# Designing a minibinder for Enhancer of rudimentary homolog

The target is Enhancer of rudimentary homolog from Lophotrochozoa, or possibly one domain of it.

Target sequence: MSAMSRPANNYEMSHTILLVQPSKKPEGRTYSDYESVNECLEGTCKIFEEYLKKMNPNSPSITYDISQLFDFIDQLADLTCLVFDKASGKYVPHNKAWIKEKIYVLLRQQAGKA

Starting binder, 86 residues: DEDEDELLEEYLAAIESAAEALEESWGLEFELEDVEVDEDEDDDDDDTYTFVARARSPDSGEEITFRLRFRGPSGARIRLRLRRRR

All structures and effects on binding described here are computed predictions, not laboratory measurements.

## Strand 2 and helix 1

The first mutant carries F66->E and L68->I in the binder's strand 2, where F66 rests against target Y31 and L68 against target I17 and D33. It ranks worse than the starting design, which stays as the current lead. The model cannot place this binder reliably. Putting a charge against an aromatic ring is a plausible cause, though the two edits are not separated.

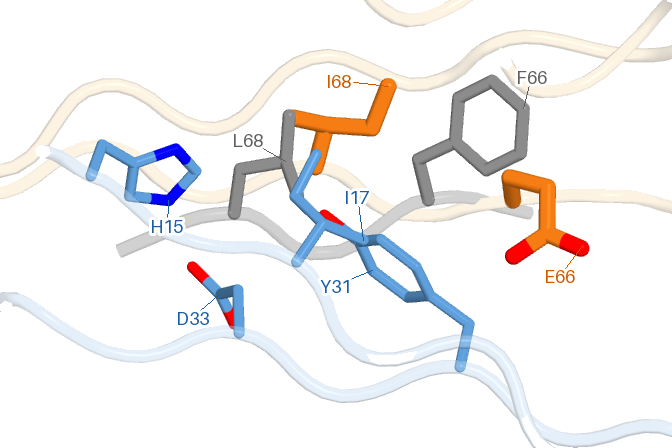
Binder edits F66->E and L68->I near target H15, I17, Y31 and D33, with old side chains gray, new ones orange and target residues blue. Throughout, dashed lines are the polar contacts of just the one model drawn; the text goes by what most predictions agree on, which may be fewer bonds.

Next come A14->S and R69->F. A14, in helix 1, touches target F84, while R69, in strand 2, makes backbone hydrogen bonds to target H15 and D33. The mutant comes out behind in the prediction, with no dependable binding mode, and is dropped. Serine may be too polar for F84, or phenylalanine may suit the polar surroundings of position 69 poorly.

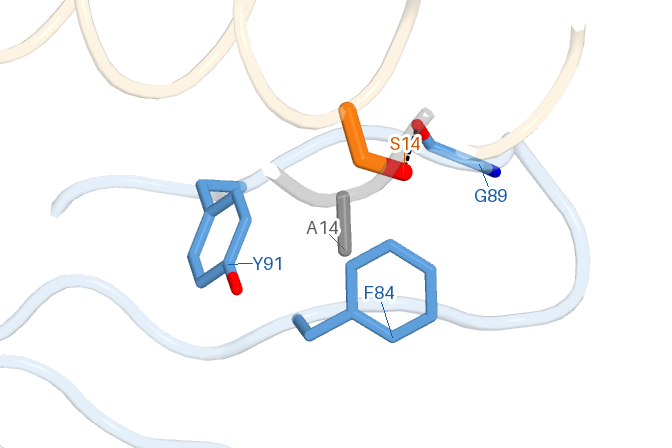
Binder edit A14->S near target F84, G89 and Y91.

The third mutant combines S17->Y, W26->E and I64->W. In helix 1, S17 touches target K90 and Y91 and hydrogen-bonds to the Y91 backbone, and W26 covers target L19, R29 and T30. I64, in strand 2, has no lasting contact. The mutant ranks far worse and is discarded, its placement on the target uncertain. Replacing tryptophan's broad surface with a carboxylate could be costly, but so could either bulky addition.

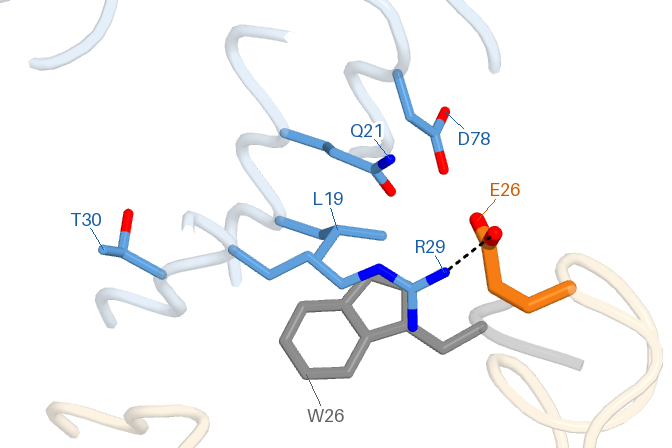
Binder edit W26->E near target L19, R29 and T30.

L22->Y and L28->W enlarge a helix 1 leucine that meets target L19 and a loop leucine that grazes target R29. The pair is expected to reduce affinity, so the lead is unchanged. No trustworthy complex emerges. Crowding is a reasonable guess, although this mutant cannot tell us which ring is responsible.

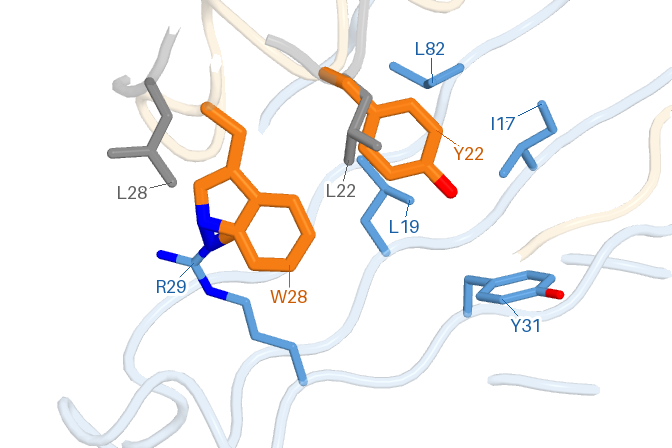
Binder edits L22->Y and L28->W near target L19, R29 and Y31.

## The margins of the interface

Now take S25->K, L68->I and F70->Y. S25, in helix 1, only brushes target L19, D78, T80 and L82. In strand 2, L68 contacts target I17 and D33, and F70 contacts target H15. The mutant ranks about level with the current lead and does not replace it.

K25 lies against target L19 and T80, hydrogen-bonds to T80 and forms a salt bridge with target D78. However, the binder moves, I68 and Y70 disengage, and binder residues 65 to 67 lose their hold on target Y31, which binder I64 now touches. Gains along the helix seem to offset losses along the strand.

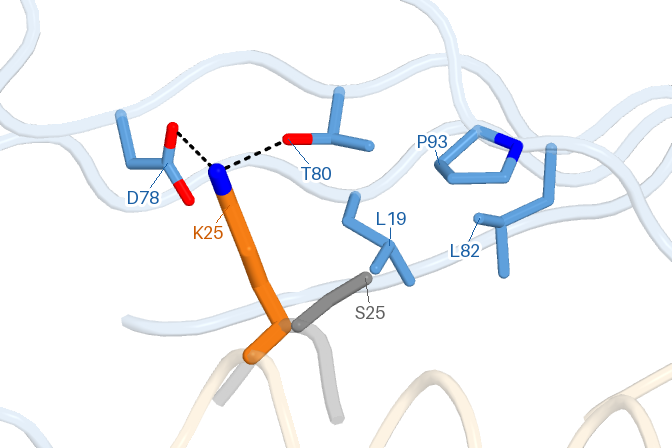
Binder edit S25->K near target L19, D78, T80 and L82.

A18->V changes a helix 1 residue facing target Y91, and R71->M changes the strand 2 residue that forms a salt bridge with target E35. Predicted affinity is essentially unchanged, and neither edit is kept. V18 still meets Y91, whereas M71 lets go of E35. The binder settles differently, bringing its I78 to Y91 while losing contacts with target F84 and T30 and a backbone bond to target Y31. The salt bridge appears dispensable, at least in this combination.

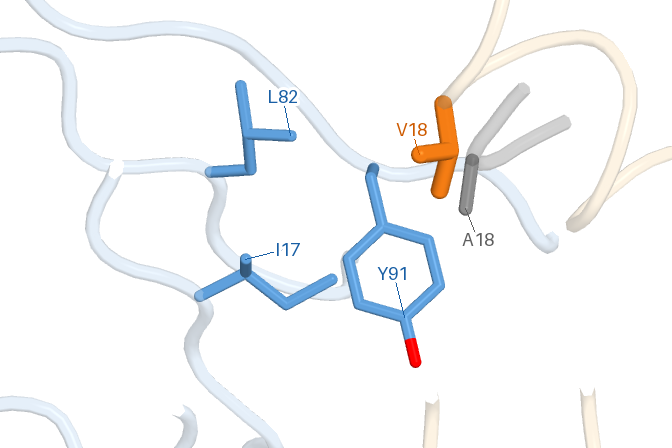
Binder edit A18->V near target I17, L82 and Y91.

## The helix face over target L19 and Y91

L22->Y is now tested alone, replacing the leucine that sits against target L19. The mutant is predicted to bind more weakly and is set aside. Again the model finds no convincing placement, so tyrosine here is enough to do harm without L28->W. Its rigid ring and polar hydroxyl probably fit poorly between the helix and the target's sheet.

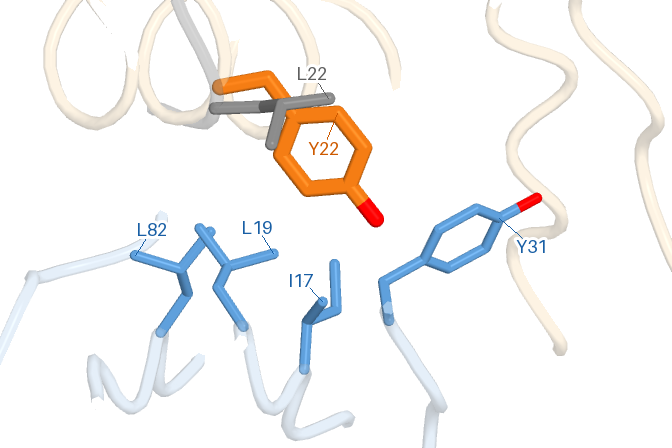
Binder edit L22->Y near target I17, L19, Y31 and L82.

The next mutant joins A14->M, S25->V and T65->A. A14 touches target F84, S25 skims the patch around target L19 and T80, and T65 bonds to target Y31 through its backbone. The modelled interface improves, and this becomes the current lead.

M14 reaches target Y91 as well as F84, V25 sits firmly against L19 and T80, and A65 retains the backbone bond, which needs no particular side chain. Added nonpolar surface on the helix is the likely benefit, though no single edit can be credited. The gain comes despite losing three links: binder S17 to target K90, binder R67 to the Y31 backbone, and the salt bridge from binder R71 to target E35.

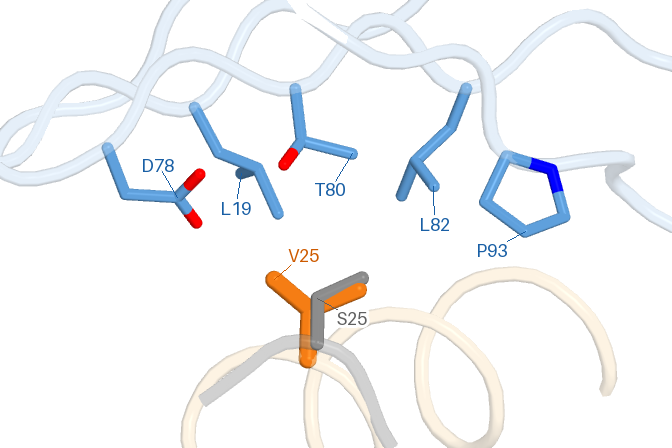
Binder edit S25->V near target L19, T80 and L82.

L22->M revisits the neighbor of target L19, together with E41->V at a loop position that makes no regular contact. This mutant comes out ahead in the prediction and takes over as lead. M22 touches both L19 and target Y31, while binder W26 gives up a contact with Y31 and V41 stays off the target. Methionine is nonpolar like leucine but unbranched and flexible, so it may adapt to a space that tyrosine cannot. A contribution from V41 remains possible.

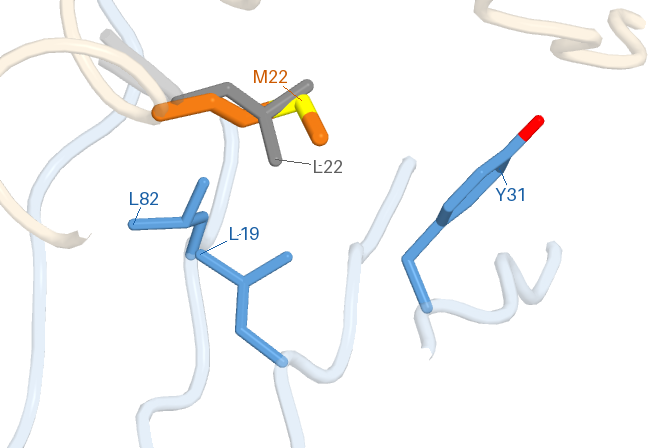
Binder edit L22->M near target L19, Y31 and L82.

S17->V and F70->L alter the serine that hydrogen-bonds to the target Y91 backbone and the phenylalanine beside target H15. The mutant ranks worse, and both edits are abandoned. V17 touches target K90 and Y91 but has no hydroxyl to offer, and L70 falls away from H15. The binder also changes position, with its I64 meeting target Y31. Either the missing hydrogen bond or the missing ring could account for the decline.

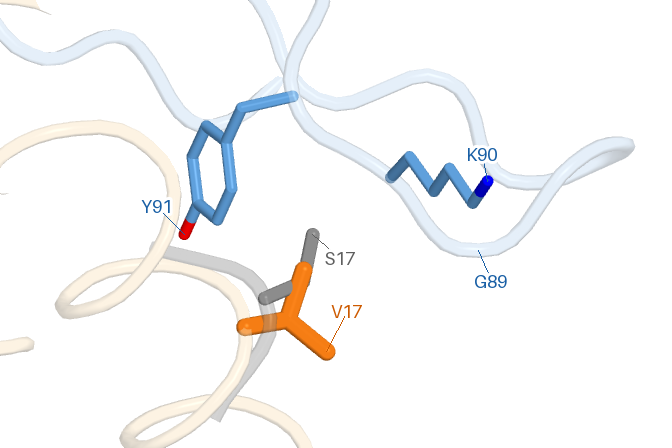
Binder edit S17->V near target G89, K90 and Y91.

## Position 68 and the periphery

E33->D shortens a binder loop residue with no persistent contact, and L68->F replaces a leucine that, in the current lead, touches target H15, I17 and D33. Together they are expected to enhance affinity, and both are carried forward. F68 contacts only I17, and the binder's D33 remains uninvolved. At target Y31, binder W26 regains contact while M22 and the A65 backbone lose theirs. The ring may fit nonpolar I17 better, but the contacts alone do not establish why the pair helps.

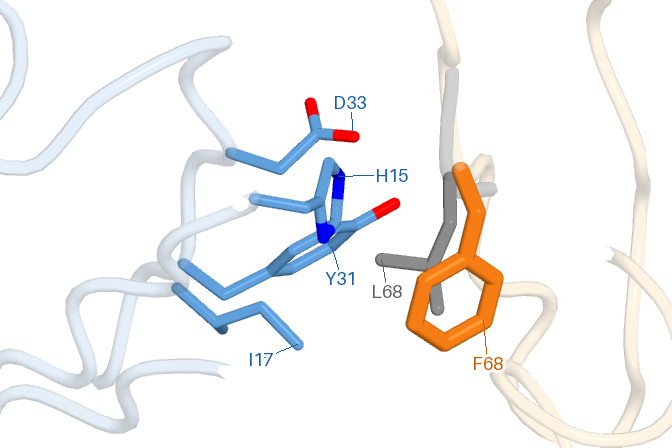
Binder edit L68->F near target H15, I17, Y31 and D33.

E2->A sits at the start of helix 1, where the glutamate has no consistent partner on the target. The mutant is predicted to bind more tightly and becomes the current lead. A2 has no partner either, so contacts do not explain the gain. An indirect effect of removing charge from this very acidic binder is conceivable.

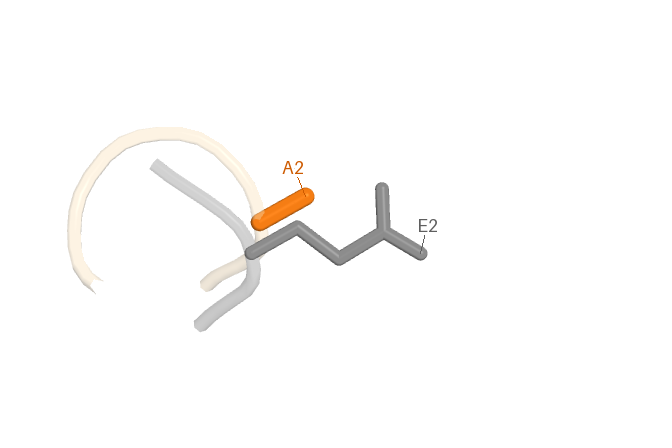
Binder edit E2->A, with no target residue near enough to show.

V35->L, in a loop, and E63->V, in strand 2, change two residues that do not engage the target. The modelled interface deteriorates, and the lead stands. Neither new side chain makes contact, but binder W26 trades target Y31 for target V20. The edits may act indirectly by nudging that tryptophan.

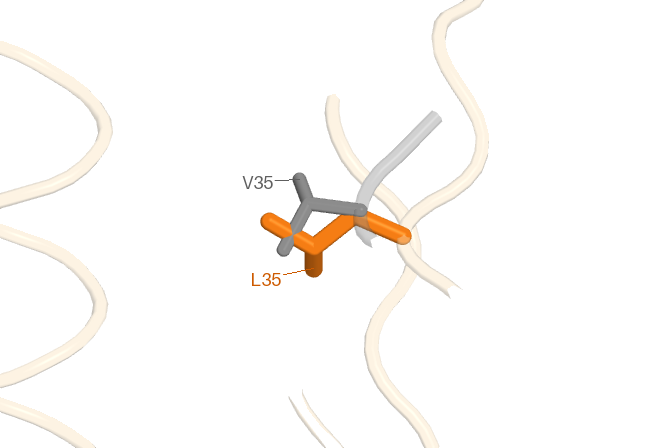
Binder edit V35->L, with no target residue near enough to show.

T50->V and S57->N both lie in the binder's strand 1, and neither original residue holds on to the target. The mutant comes out behind in the prediction and is not retained. V50 stays clear, and N57 only grazes target R29. So small a change at the interface leaves the result unexplained.

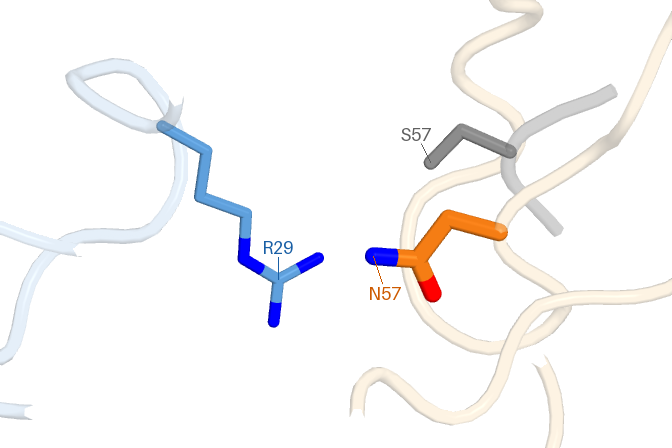
Binder edit S57->N near target R29.

F68->R, on its own, exchanges the ring lying against target I17 for a long, positively charged side chain. It is expected to reduce affinity sharply, and F68 stays. R68 turns to target H15 and forms a salt bridge with target E35. Binder F66 moves from target Y31 to I17, binder I64 meets Y31, and binder E62 pairs with target R29. Hydrogen bonds from binder R67 to Y31 and from binder S17 to target G89 disappear.

Two new salt bridges thus fail to compensate. Position 68 apparently needs a nonpolar side chain to help keep the strand seated.

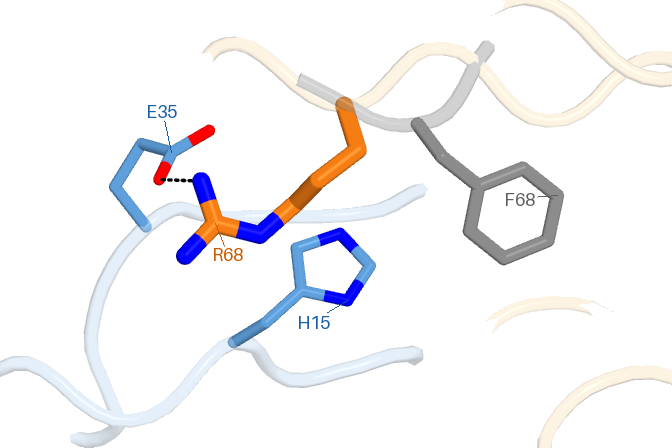
Binder edit F68->R near target H15 and E35, with the old binder overlaid on the new pose.

## The binder's loops and scaffold

P73->V replaces a proline in the loop after strand 2, which has no sustained contact with the target. The mutant ranks far worse and is rejected. V73 makes no contact either, and binder S17 loses its hydrogen bond to the target G89 backbone. Proline restricts backbone geometry, so it may hold this loop in a shape that supports the binding face.

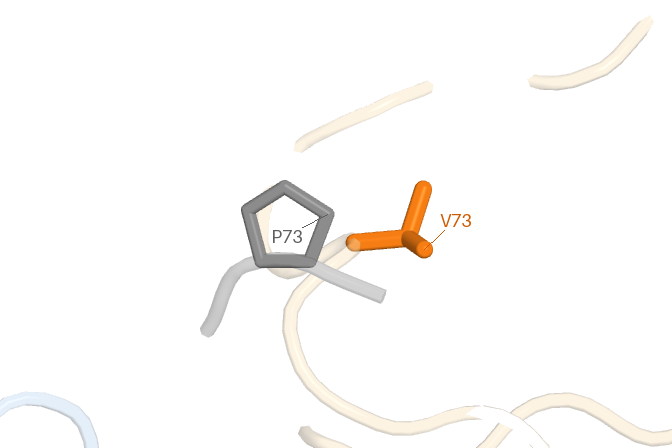
Binder edit P73->V, with the old binder overlaid on the new pose and no target residue near enough to show.

L8->I, in helix 1, and Y49->L, in strand 1, also involve residues outside the contact surface. The mutant is predicted to bind much more weakly, leaving the lead in place. Both positions remain off the target, and the bond from binder S17 to target G89 is again lost. Disturbed packing within the binder is possible, but the contacts say little about so large a drop.

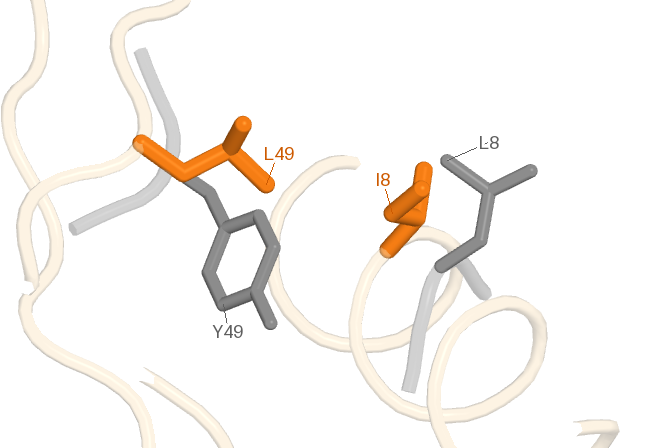
Binder edits L8->I and Y49->L, with no target residue near enough to show.

E29->D and D43->P change two acidic loop residues, neither in regular contact with the target. The modelled interface deteriorates greatly, so neither edit is adopted. The new residues make no contacts, and the interface offers no evident explanation. A shorter side chain or a newly rigid backbone might unsettle the fold.

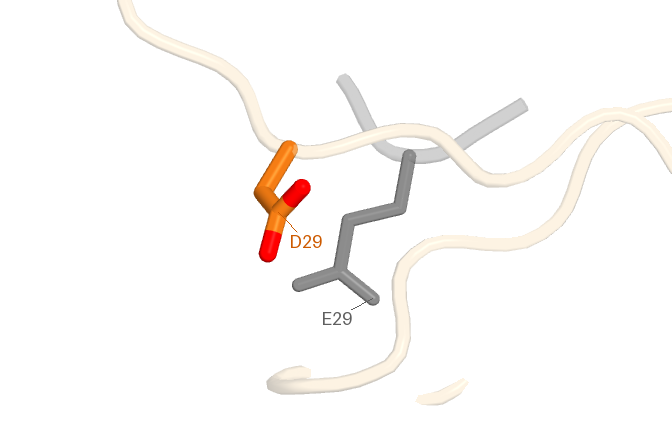
Binder edit E29->D, with no target residue near enough to show.

E23->I, in helix 1, comes with the loop edits G72->S and I78->R, all at positions that do not grip the target in the current lead. The mutant ranks about the same, and the lead is kept. The edited residues stay out of contact. Binder M22 gains target I17 and binder F68 gains target H15 and Y31, while binder R69 loses its backbone bond to H15. These changes may roughly cancel.

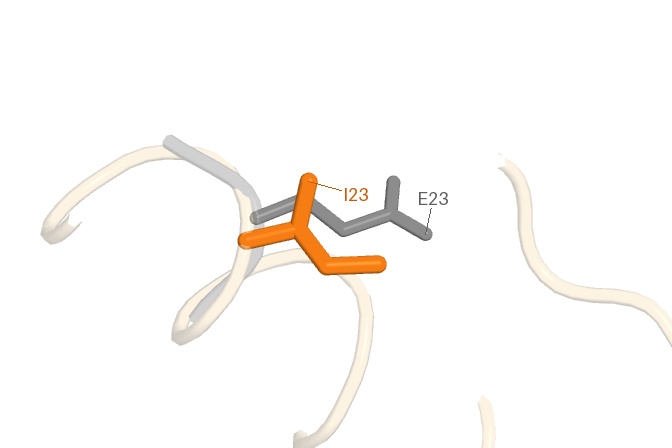
Binder edit E23->I, with no target residue near enough to show.

## The resulting interface

The best design overall is the lead established by E2->A, which also carries A14->M, L22->M, S25->V, E33->D, E41->V, T65->A and L68->F. It ranks far better than the start, and its interface is predicted with confidence.

Final binder: DADEDELLEEYLAMIESAAEAMEEVWGLEFELDDVEVDEDVDDDDDDTYTFVARARSPDSGEEIAFRFRFRGPSGARIRLRLRRRR

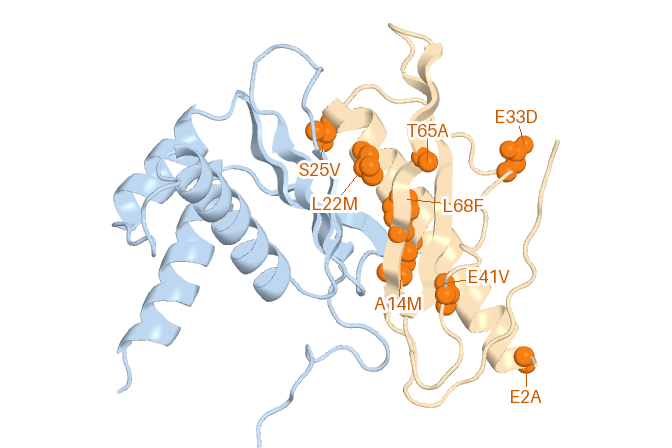
The whole final complex, with the target pale blue, the binder pale orange and side chains that differ from the start as orange spheres.

The predictions favor a mostly nonpolar helix face laid across the target's sheet. Binder M14 meets target F84, A18 meets Y91, and A21 meets L82. Flexible M22 and compact V25 gather around target L19, and W26 spans target L19, R29, T30 and Y31. Position 17 appears to suit a small polar residue, with serine hydrogen-bonding to the backbone of target G89 and Y91.

Along strand 2, the favored design bonds through the backbone of R67 and R69 to target Y31, H15 and D33. Its phenylalanines at 66, 68 and 70 rest against target Y31, I17 and H15, respectively. Binder R69 and R71 add salt bridges to target D33 and E35, although extra charge pairs seem a poor substitute for nonpolar fit.

The clearest things to avoid, each tested alone, are tyrosine at binder position 22, arginine at 68 and valine in place of P73. Acidic residues at 26 and 66 are also suspect, though they appear only alongside other edits. The predictions also favor caution away from the interface, since several of the largest losses come from binder positions with no lasting contact with the target.